The binder covered a patch of the phosphocarrier protein HPr from Thermosulfurimonas made of two helical stretches and their neighbouring loops. One stretch was rich in positive charge, and the other was largely hydrophobic. The starting design was a helical minibinder of 87 residues.

Target sequence: MKIEEEIEIKGRLGLHARPAAKLAKALNGLKAQVLIGRGEKLVDARSILDVLTLAASAGTRLRIVAEGEEAEKALNEIKRVLEAYA

Starting design: MNPILDLLKKLLKLTNEYEKAANAGDKKELKRVGDKIVDVEFELKDVIPNYKPGEGRDEMTAIVLEIDDKFEDNPKKEKEMDAHLKQ

Computed backbone of the complex, before any changes:
């Protein structure tokens, strides 16, 4: 199963240190590959530093691509984390 | 010299100071430290695109995890901090 969604990050700090850590933690143990990115750059959402390298600021539309047995659950976890910083 | 590592160490120190100020109810210190955290997070965004894969990766990853772990057992306090940092 492969699903894709776009989420706008609205908080003035964007995708900063703590939400990057929370994305990796939320995906732990889930049976899905998750990529997150902006523009042409997609990175492994489990890689905290690669996520930070996106340098996503307020107003950035993030692409999220989840693929695998638990792809929908993984996408929902990502949305939950990012909504706290929307 | 790794400016990303230096900034992450500073962010961890400020996060510890913020937690201490929150536990003490010290509103003046919360504002002072919170404003510094915002400044460091913006500075980190300026330099993080220059990150070279593999250079200090394990140490920097551990620091970011430690920053997040400060709130592991206190989600209400974390929400209050996040609301403050949005201002």
């Amino acid at each position: 199963m492969k699903i894709e969604e776009e989420i706008e990050i609205k908080g003035r700090l964007g995708l900063h240190a703590r939400p990057a850590a929370k994305l990796a933690k939320a995906l732990n143990g889930l049976k899905a590959q998750v990529l997150i990115g902006r523009g042409e750059k997609l990175v492994d959402a489990r890689s905290i530093l690669d996520v930070l390298t996106l340098a996503a600021s307020a107003g950035t539309r993030l692409r999220i691509v989840a693929e695998g047995e638990e792809a929908e659950k993984a996408l929902n976890e990502i949305k939950r984390v990012l909504e706290a910083y929307a | 010299m790794n400016p990303i590592l230096d900034l992450l160490k500073k962010l961890l120190k400020l996060t510890n100071e913020y937690e201490k100020a929150a536990n003490a109810g010290d509103k003046k210190e919360l504002k002072r430290v919170g404003d510094k955290i915002v400044d460091v997070e913006f500075e980190l965004k300026d330099v993080i695109p220059n990150y070279k894969p593999g250079e200090g990766r394990d140490e920097m990853t551990a620091i970011v995890l430690e920053i997040d772990d400060k709130f592991e057992d206190n989600p209400k306090k974390e929400k209050e901090m996040d609301a403050h940092l949005k201002q």

All structures and binding effects here were computed, not measured, and could be mistaken. Each mutant carried one swap in the binder and was compared with the parent, the best design up to that point.

## M60K

Met60, in the binder's third helix, lay against target Leu49. Predicted binding after M60K fell sharply, and no reliable complex emerged. Lysine probably put a charge where the leucine needed a nonpolar partner.

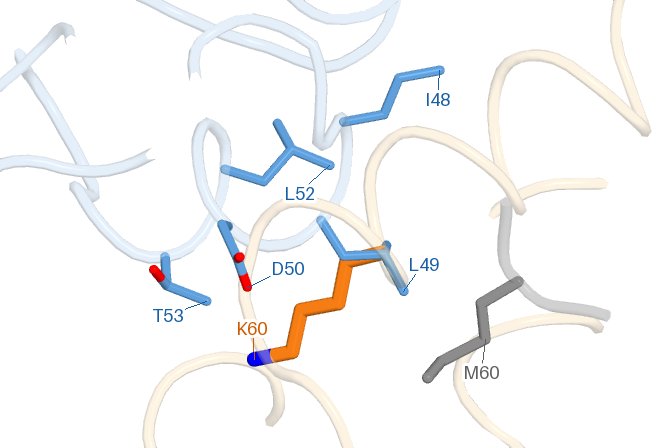
M60K overlaid on the parent's pose near target Ile48, Leu49 and Asp50, with the old side chain gray, the new one orange and target residues blue. Dashes in these pictures mark polar contacts in a single prediction; some don't hold up in repeat predictions, and the text doesn't count them.

## T61F

Binder Thr61 only grazed target Ile48 and Leu49. If tested, T61F would be expected to come out far behind the parent. Phe61 settled against Ile48, but binder Arg57 lost its hydrogen bond to target Ser47, and binder Lys45 let go of target Leu15 and Ser57. The ring may have wedged the surfaces apart.

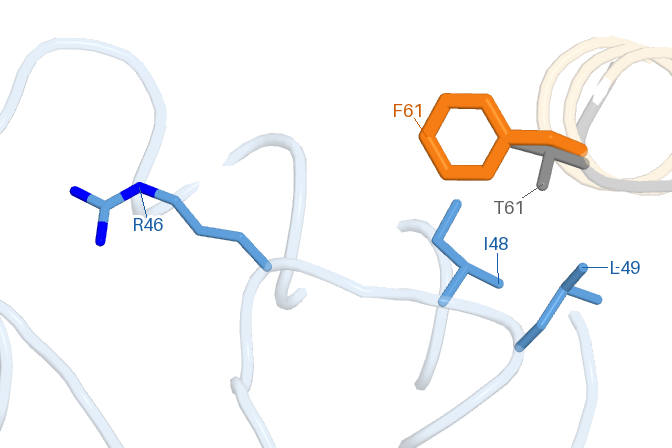
T61F with target Arg46, Ile48 and Leu49.

## P53K

Pro53 sat in a binder loop without lasting target contact. In predicted binding, P53K was neither a gain nor a loss. Lysine found no steady partner either, suggesting that this position mattered little to the interface.

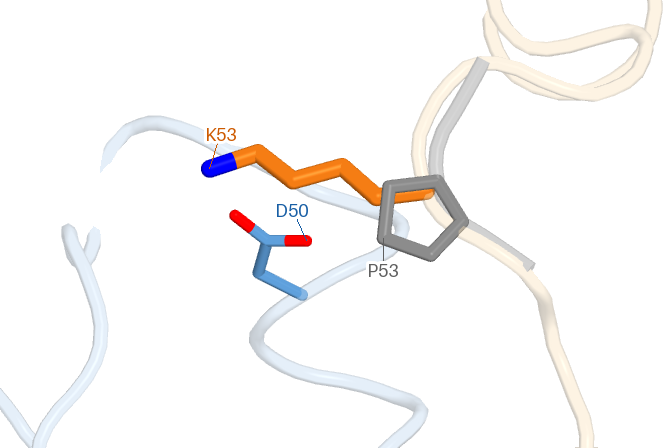
P53K with target Asp50.

## K86L

Lys86, near the end of the binder's fourth helix, rested on target Tyr85 and hydrogen-bonded to the backbone of target Ala86. Next to the parent, the K86L mutant was predicted to bind better. Leucine gave up the hydrogen bond but kept Tyr85 and also reached target Leu13, plausibly because a branched nonpolar side chain suited those neighbours. This mutant became the parent.

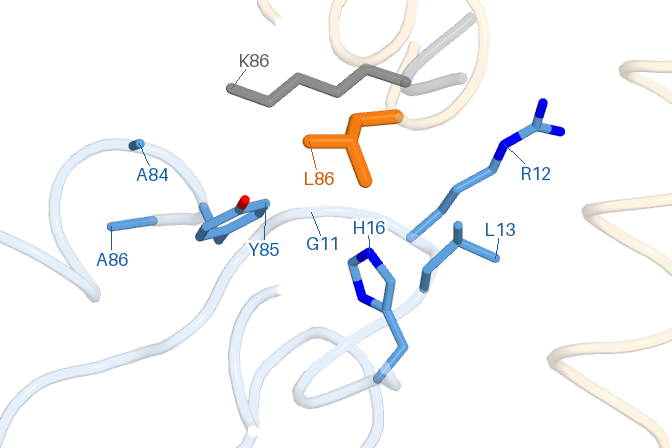
K86L with target Arg12, Leu13, Tyr85 and Ala86.

## M60K in the Leu86 background

Binder Met60 still touched target Leu49 in the new parent. Computed binding after M60K dropped steeply, again without a dependable pose. The change in the fourth helix apparently could not offset a charge at this hydrophobic contact.

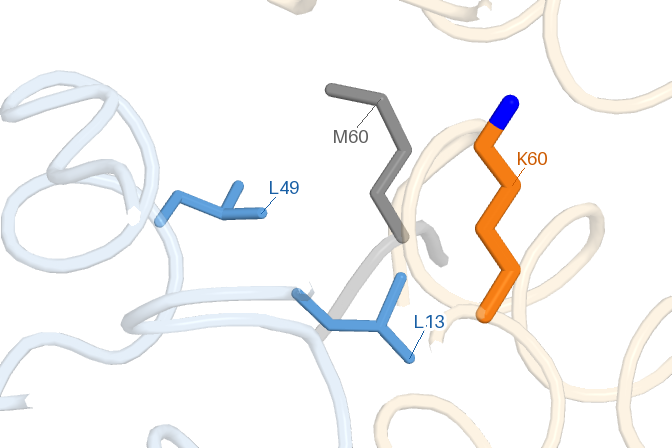
M60K overlaid on the parent's pose, with target Leu13 and Leu49.

## K45M

Lys45, in the binder's second helix, hydrogen-bonded to the backbone of target Leu13, Leu15 and Ala56, and lay along Ala55, Ala56 and Ser57. In a test, K45M would be expected to finish level with the parent. Methionine lost the hydrogen bonds but kept the packing, while binder Phe42 gained contact with target Arg12. The long side chain may have mattered more than its charged tip. Lys45 stayed.

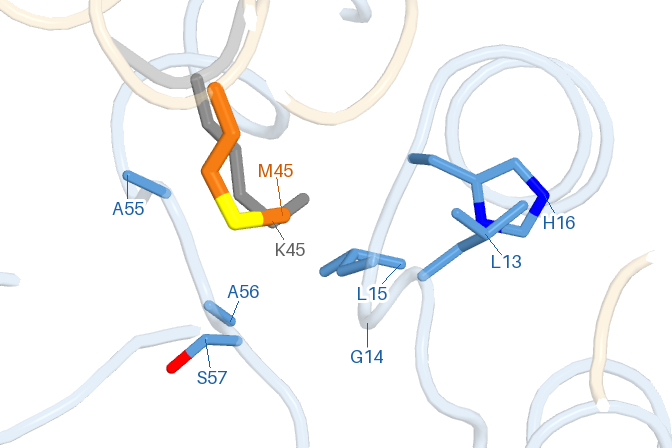
K45M with target Leu13, Leu15, Ala55, Ala56 and Ser57.

## D82E

Binder Asp82 formed a salt bridge with target Arg18. For predicted binding, D82E was a large step backward. Glutamate kept the bridge, yet binder Val38 left target Arg12, and binder Lys45 left target Leu15 and Ser57. Accommodating the extra methylene may have shifted the binder against the target's loops.

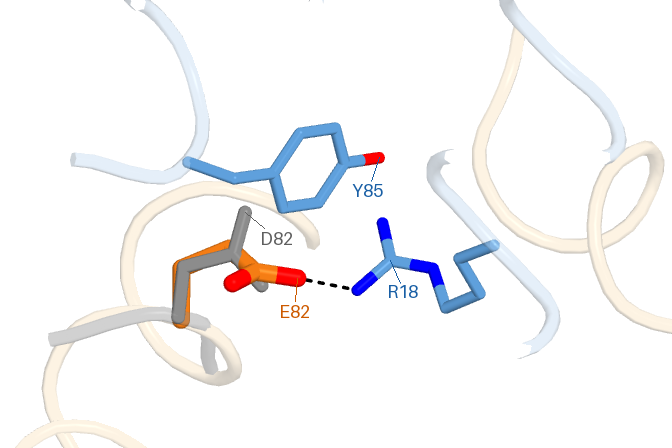
D82E with target Arg18 and Tyr85.

## I67D

Binder Ile67, in the third helix, leaned on target Arg18. The I67D mutant was modelled as binding much worse than the parent, and it could not be placed with confidence. An acid beside arginine might seem attractive, but isoleucine may have been covering the arginine's nonpolar stem or stabilising the binder's own helices, jobs aspartate does poorly.

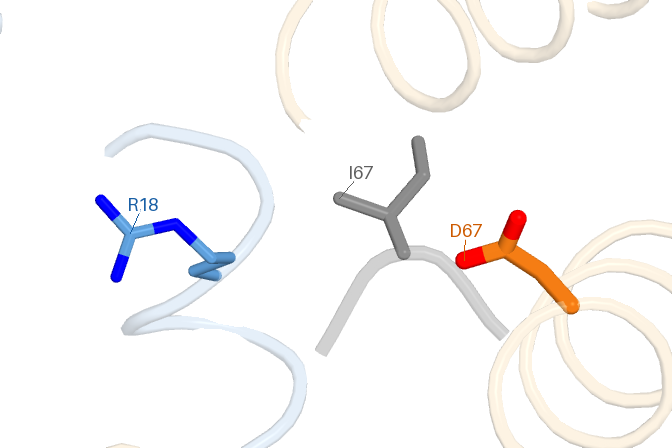
I67D overlaid on the parent's pose, with target Arg18.

## T61W

Binder Thr61 made only glancing contact with target Ile48 and Leu49. Predicted binding after T61W was greatly reduced, and the pose was uncertain. Together with the phenylalanine result, this suggested too little room for an aromatic ring.

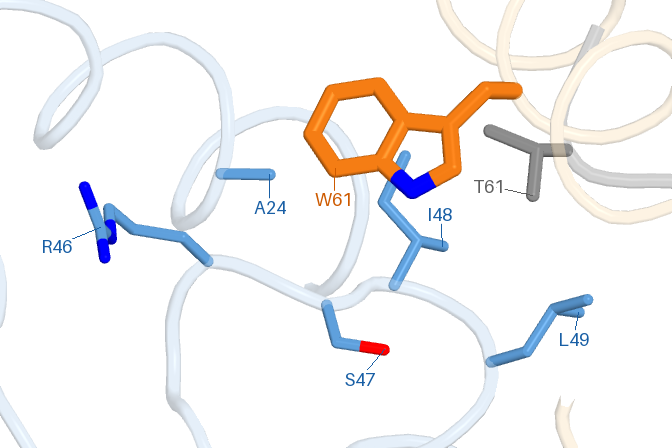
T61W with target Ser47, Ile48 and Leu49.

## R57Y

Binder Arg57 hydrogen-bonded to target Ser47, lay against Leu49 and formed a salt bridge with Asp50. If tested, R57Y should roughly match the parent, according to the prediction. Tyrosine preserved the Ser47 and Leu49 contacts without the bridge, so the charge pairing seemed dispensable. Binder Lys45 also slipped from target Ser57. The swap was not kept.

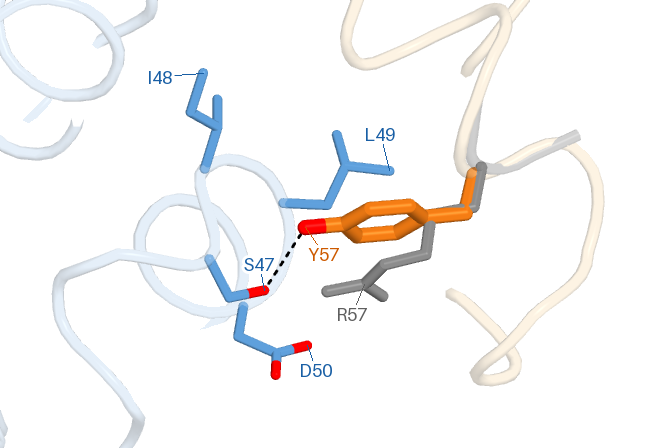
R57Y with target Ser47, Leu49 and Asp50.

## K77A

Lys77, in the binder's fourth helix, had no persistent target contact. In computed binding, K77A was a large improvement over the parent. Alanine did not touch the target either, but the interface rearranged. Binder Glu72 gained salt bridges to target Lys22 and Lys25, and the backbone hydrogen bond to target Arg12 passed from binder Leu85 to His84. Binder Ile67 left target Arg18, and binder Leu86 left target Leu13.

The effect was evidently indirect. Removing a positive charge may have helped the binder's acids approach the target's basic helix, or alanine may have steadied the fourth helix. This mutant became the parent.

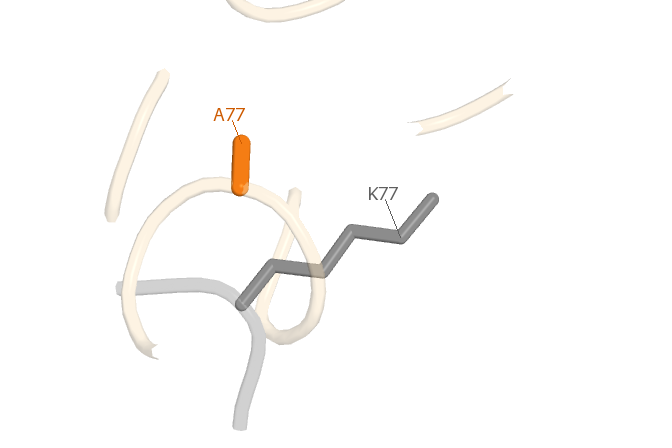
K77A with the earlier binder overlaid on the new pose and no target residue near enough to draw.

## F42M

Binder Phe42 rested against target Leu13. The F42M mutant was predicted to bind about as well as the parent. Methionine held the same contact, implying that an aromatic ring was not required. The parent was retained.

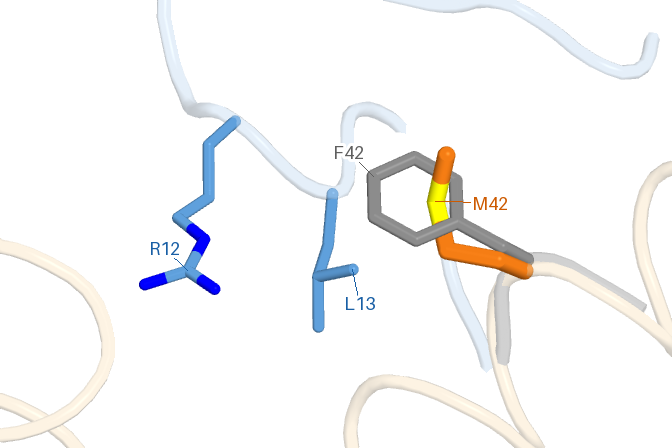
F42M with target Arg12 and Leu13.

## I48P

Binder Ile48, late in the second helix, met target Leu52 and Thr53. Modelled binding after I48P was reduced. Proline made no steady target contact, and binder Tyr51 came away from target Leu49 and Thr53. Lacking a backbone amide hydrogen, proline may have distorted the helix end and the following loop.

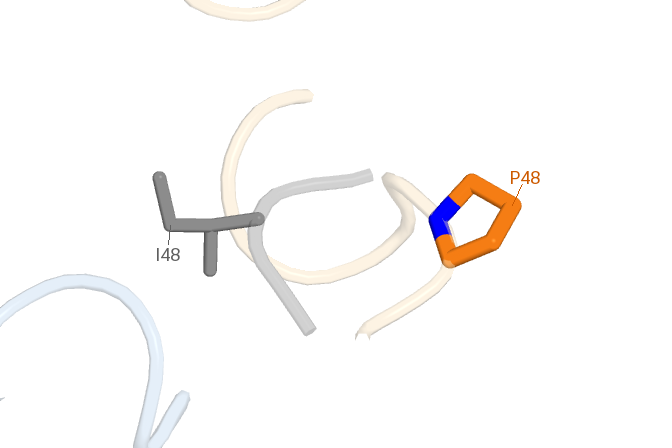
I48P with the earlier binder overlaid on the new pose and no target residue near enough to draw.

## L85K

Binder Leu85 sat against target Leu13. Put to a test, L85K would be expected to trail the parent by a wide margin. Lysine abandoned Leu13 and merely brushed target Arg12, which lost its hydrogen bond to the backbone of binder His84. A new salt bridge between binder Asp68 and target Arg18 did not make up the difference. Lost hydrophobic packing and a positive charge near arginine were the likely costs.

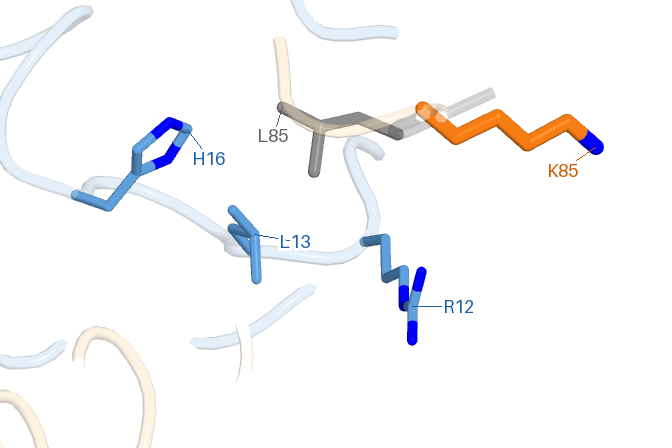
L85K with target Arg12, Leu13 and His16.

## F42I

Binder Phe42 still contacted target Leu13. F42I left predicted binding essentially where it was. Isoleucine scarcely reached Leu13, while the backbone of binder Gln87 gained a hydrogen bond to target Arg12. As with methionine, the position appeared tolerant of another nonpolar shape. Phe42 stayed.

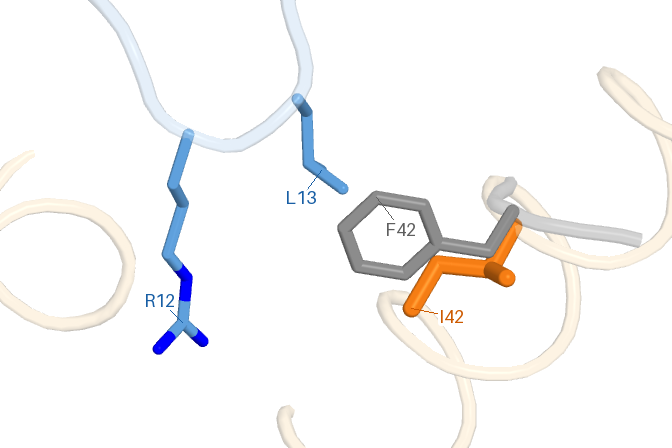
F42I with target Arg12 and Leu13.

## H84Y

Binder His84 hydrogen-bonded through its backbone to target Arg12. The H84Y mutant and the parent were predicted to bind about equally well. Tyrosine kept the bond, as was reasonable for a main-chain interaction, although binder Val38 lost touch with Arg12. The swap was not carried forward.

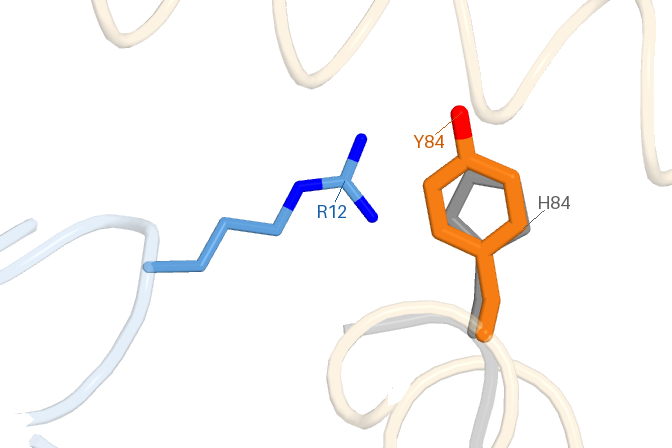
H84Y with target Arg12.

## The final design and what the target favored

The best design carried K77A/K86L. It was predicted to bind far better than the start, with a confidently modelled interface.

Final design: MNPILDLLKKLLKLTNEYEKAANAGDKKELKRVGDKIVDVEFELKDVIPNYKPGEGRDEMTAIVLEIDDKFEDNPKAEKEMDAHLLQ

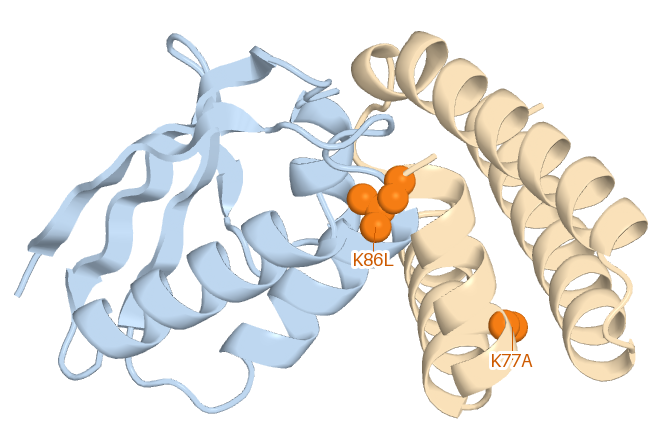
The final complex, with the target pale blue, the binder pale orange and the swapped side chains Ala77 and Leu86 as orange spheres.

The predictions favored nonpolar cover for the target's Ile48, Leu49, Leu52 and Thr53, supplied by binder Ile48, Tyr51, Met60, Val64 and Leu65. Target Leu13 called for similar partners, with binder Leu85 sensitive to a charged replacement and position 42 more forgiving. Leucine was preferred to lysine at binder position 86, although its target contacts had faded in the final model.

Target Arg18, Lys22 and Lys25 were met by acids at binder positions 68, 69, 72, 78 and 82. Only Asp82 among these was varied, and the shorter acid was preferred. Alanine was favored over lysine at nearby position 77, even without touching the target. Binder positions 45 and 57 accepted large uncharged side chains that preserved much of their packing.

The predictions argued against lysine at binder positions 60 and 85, aspartate at 67, aromatic bulk at 61 and proline at 48.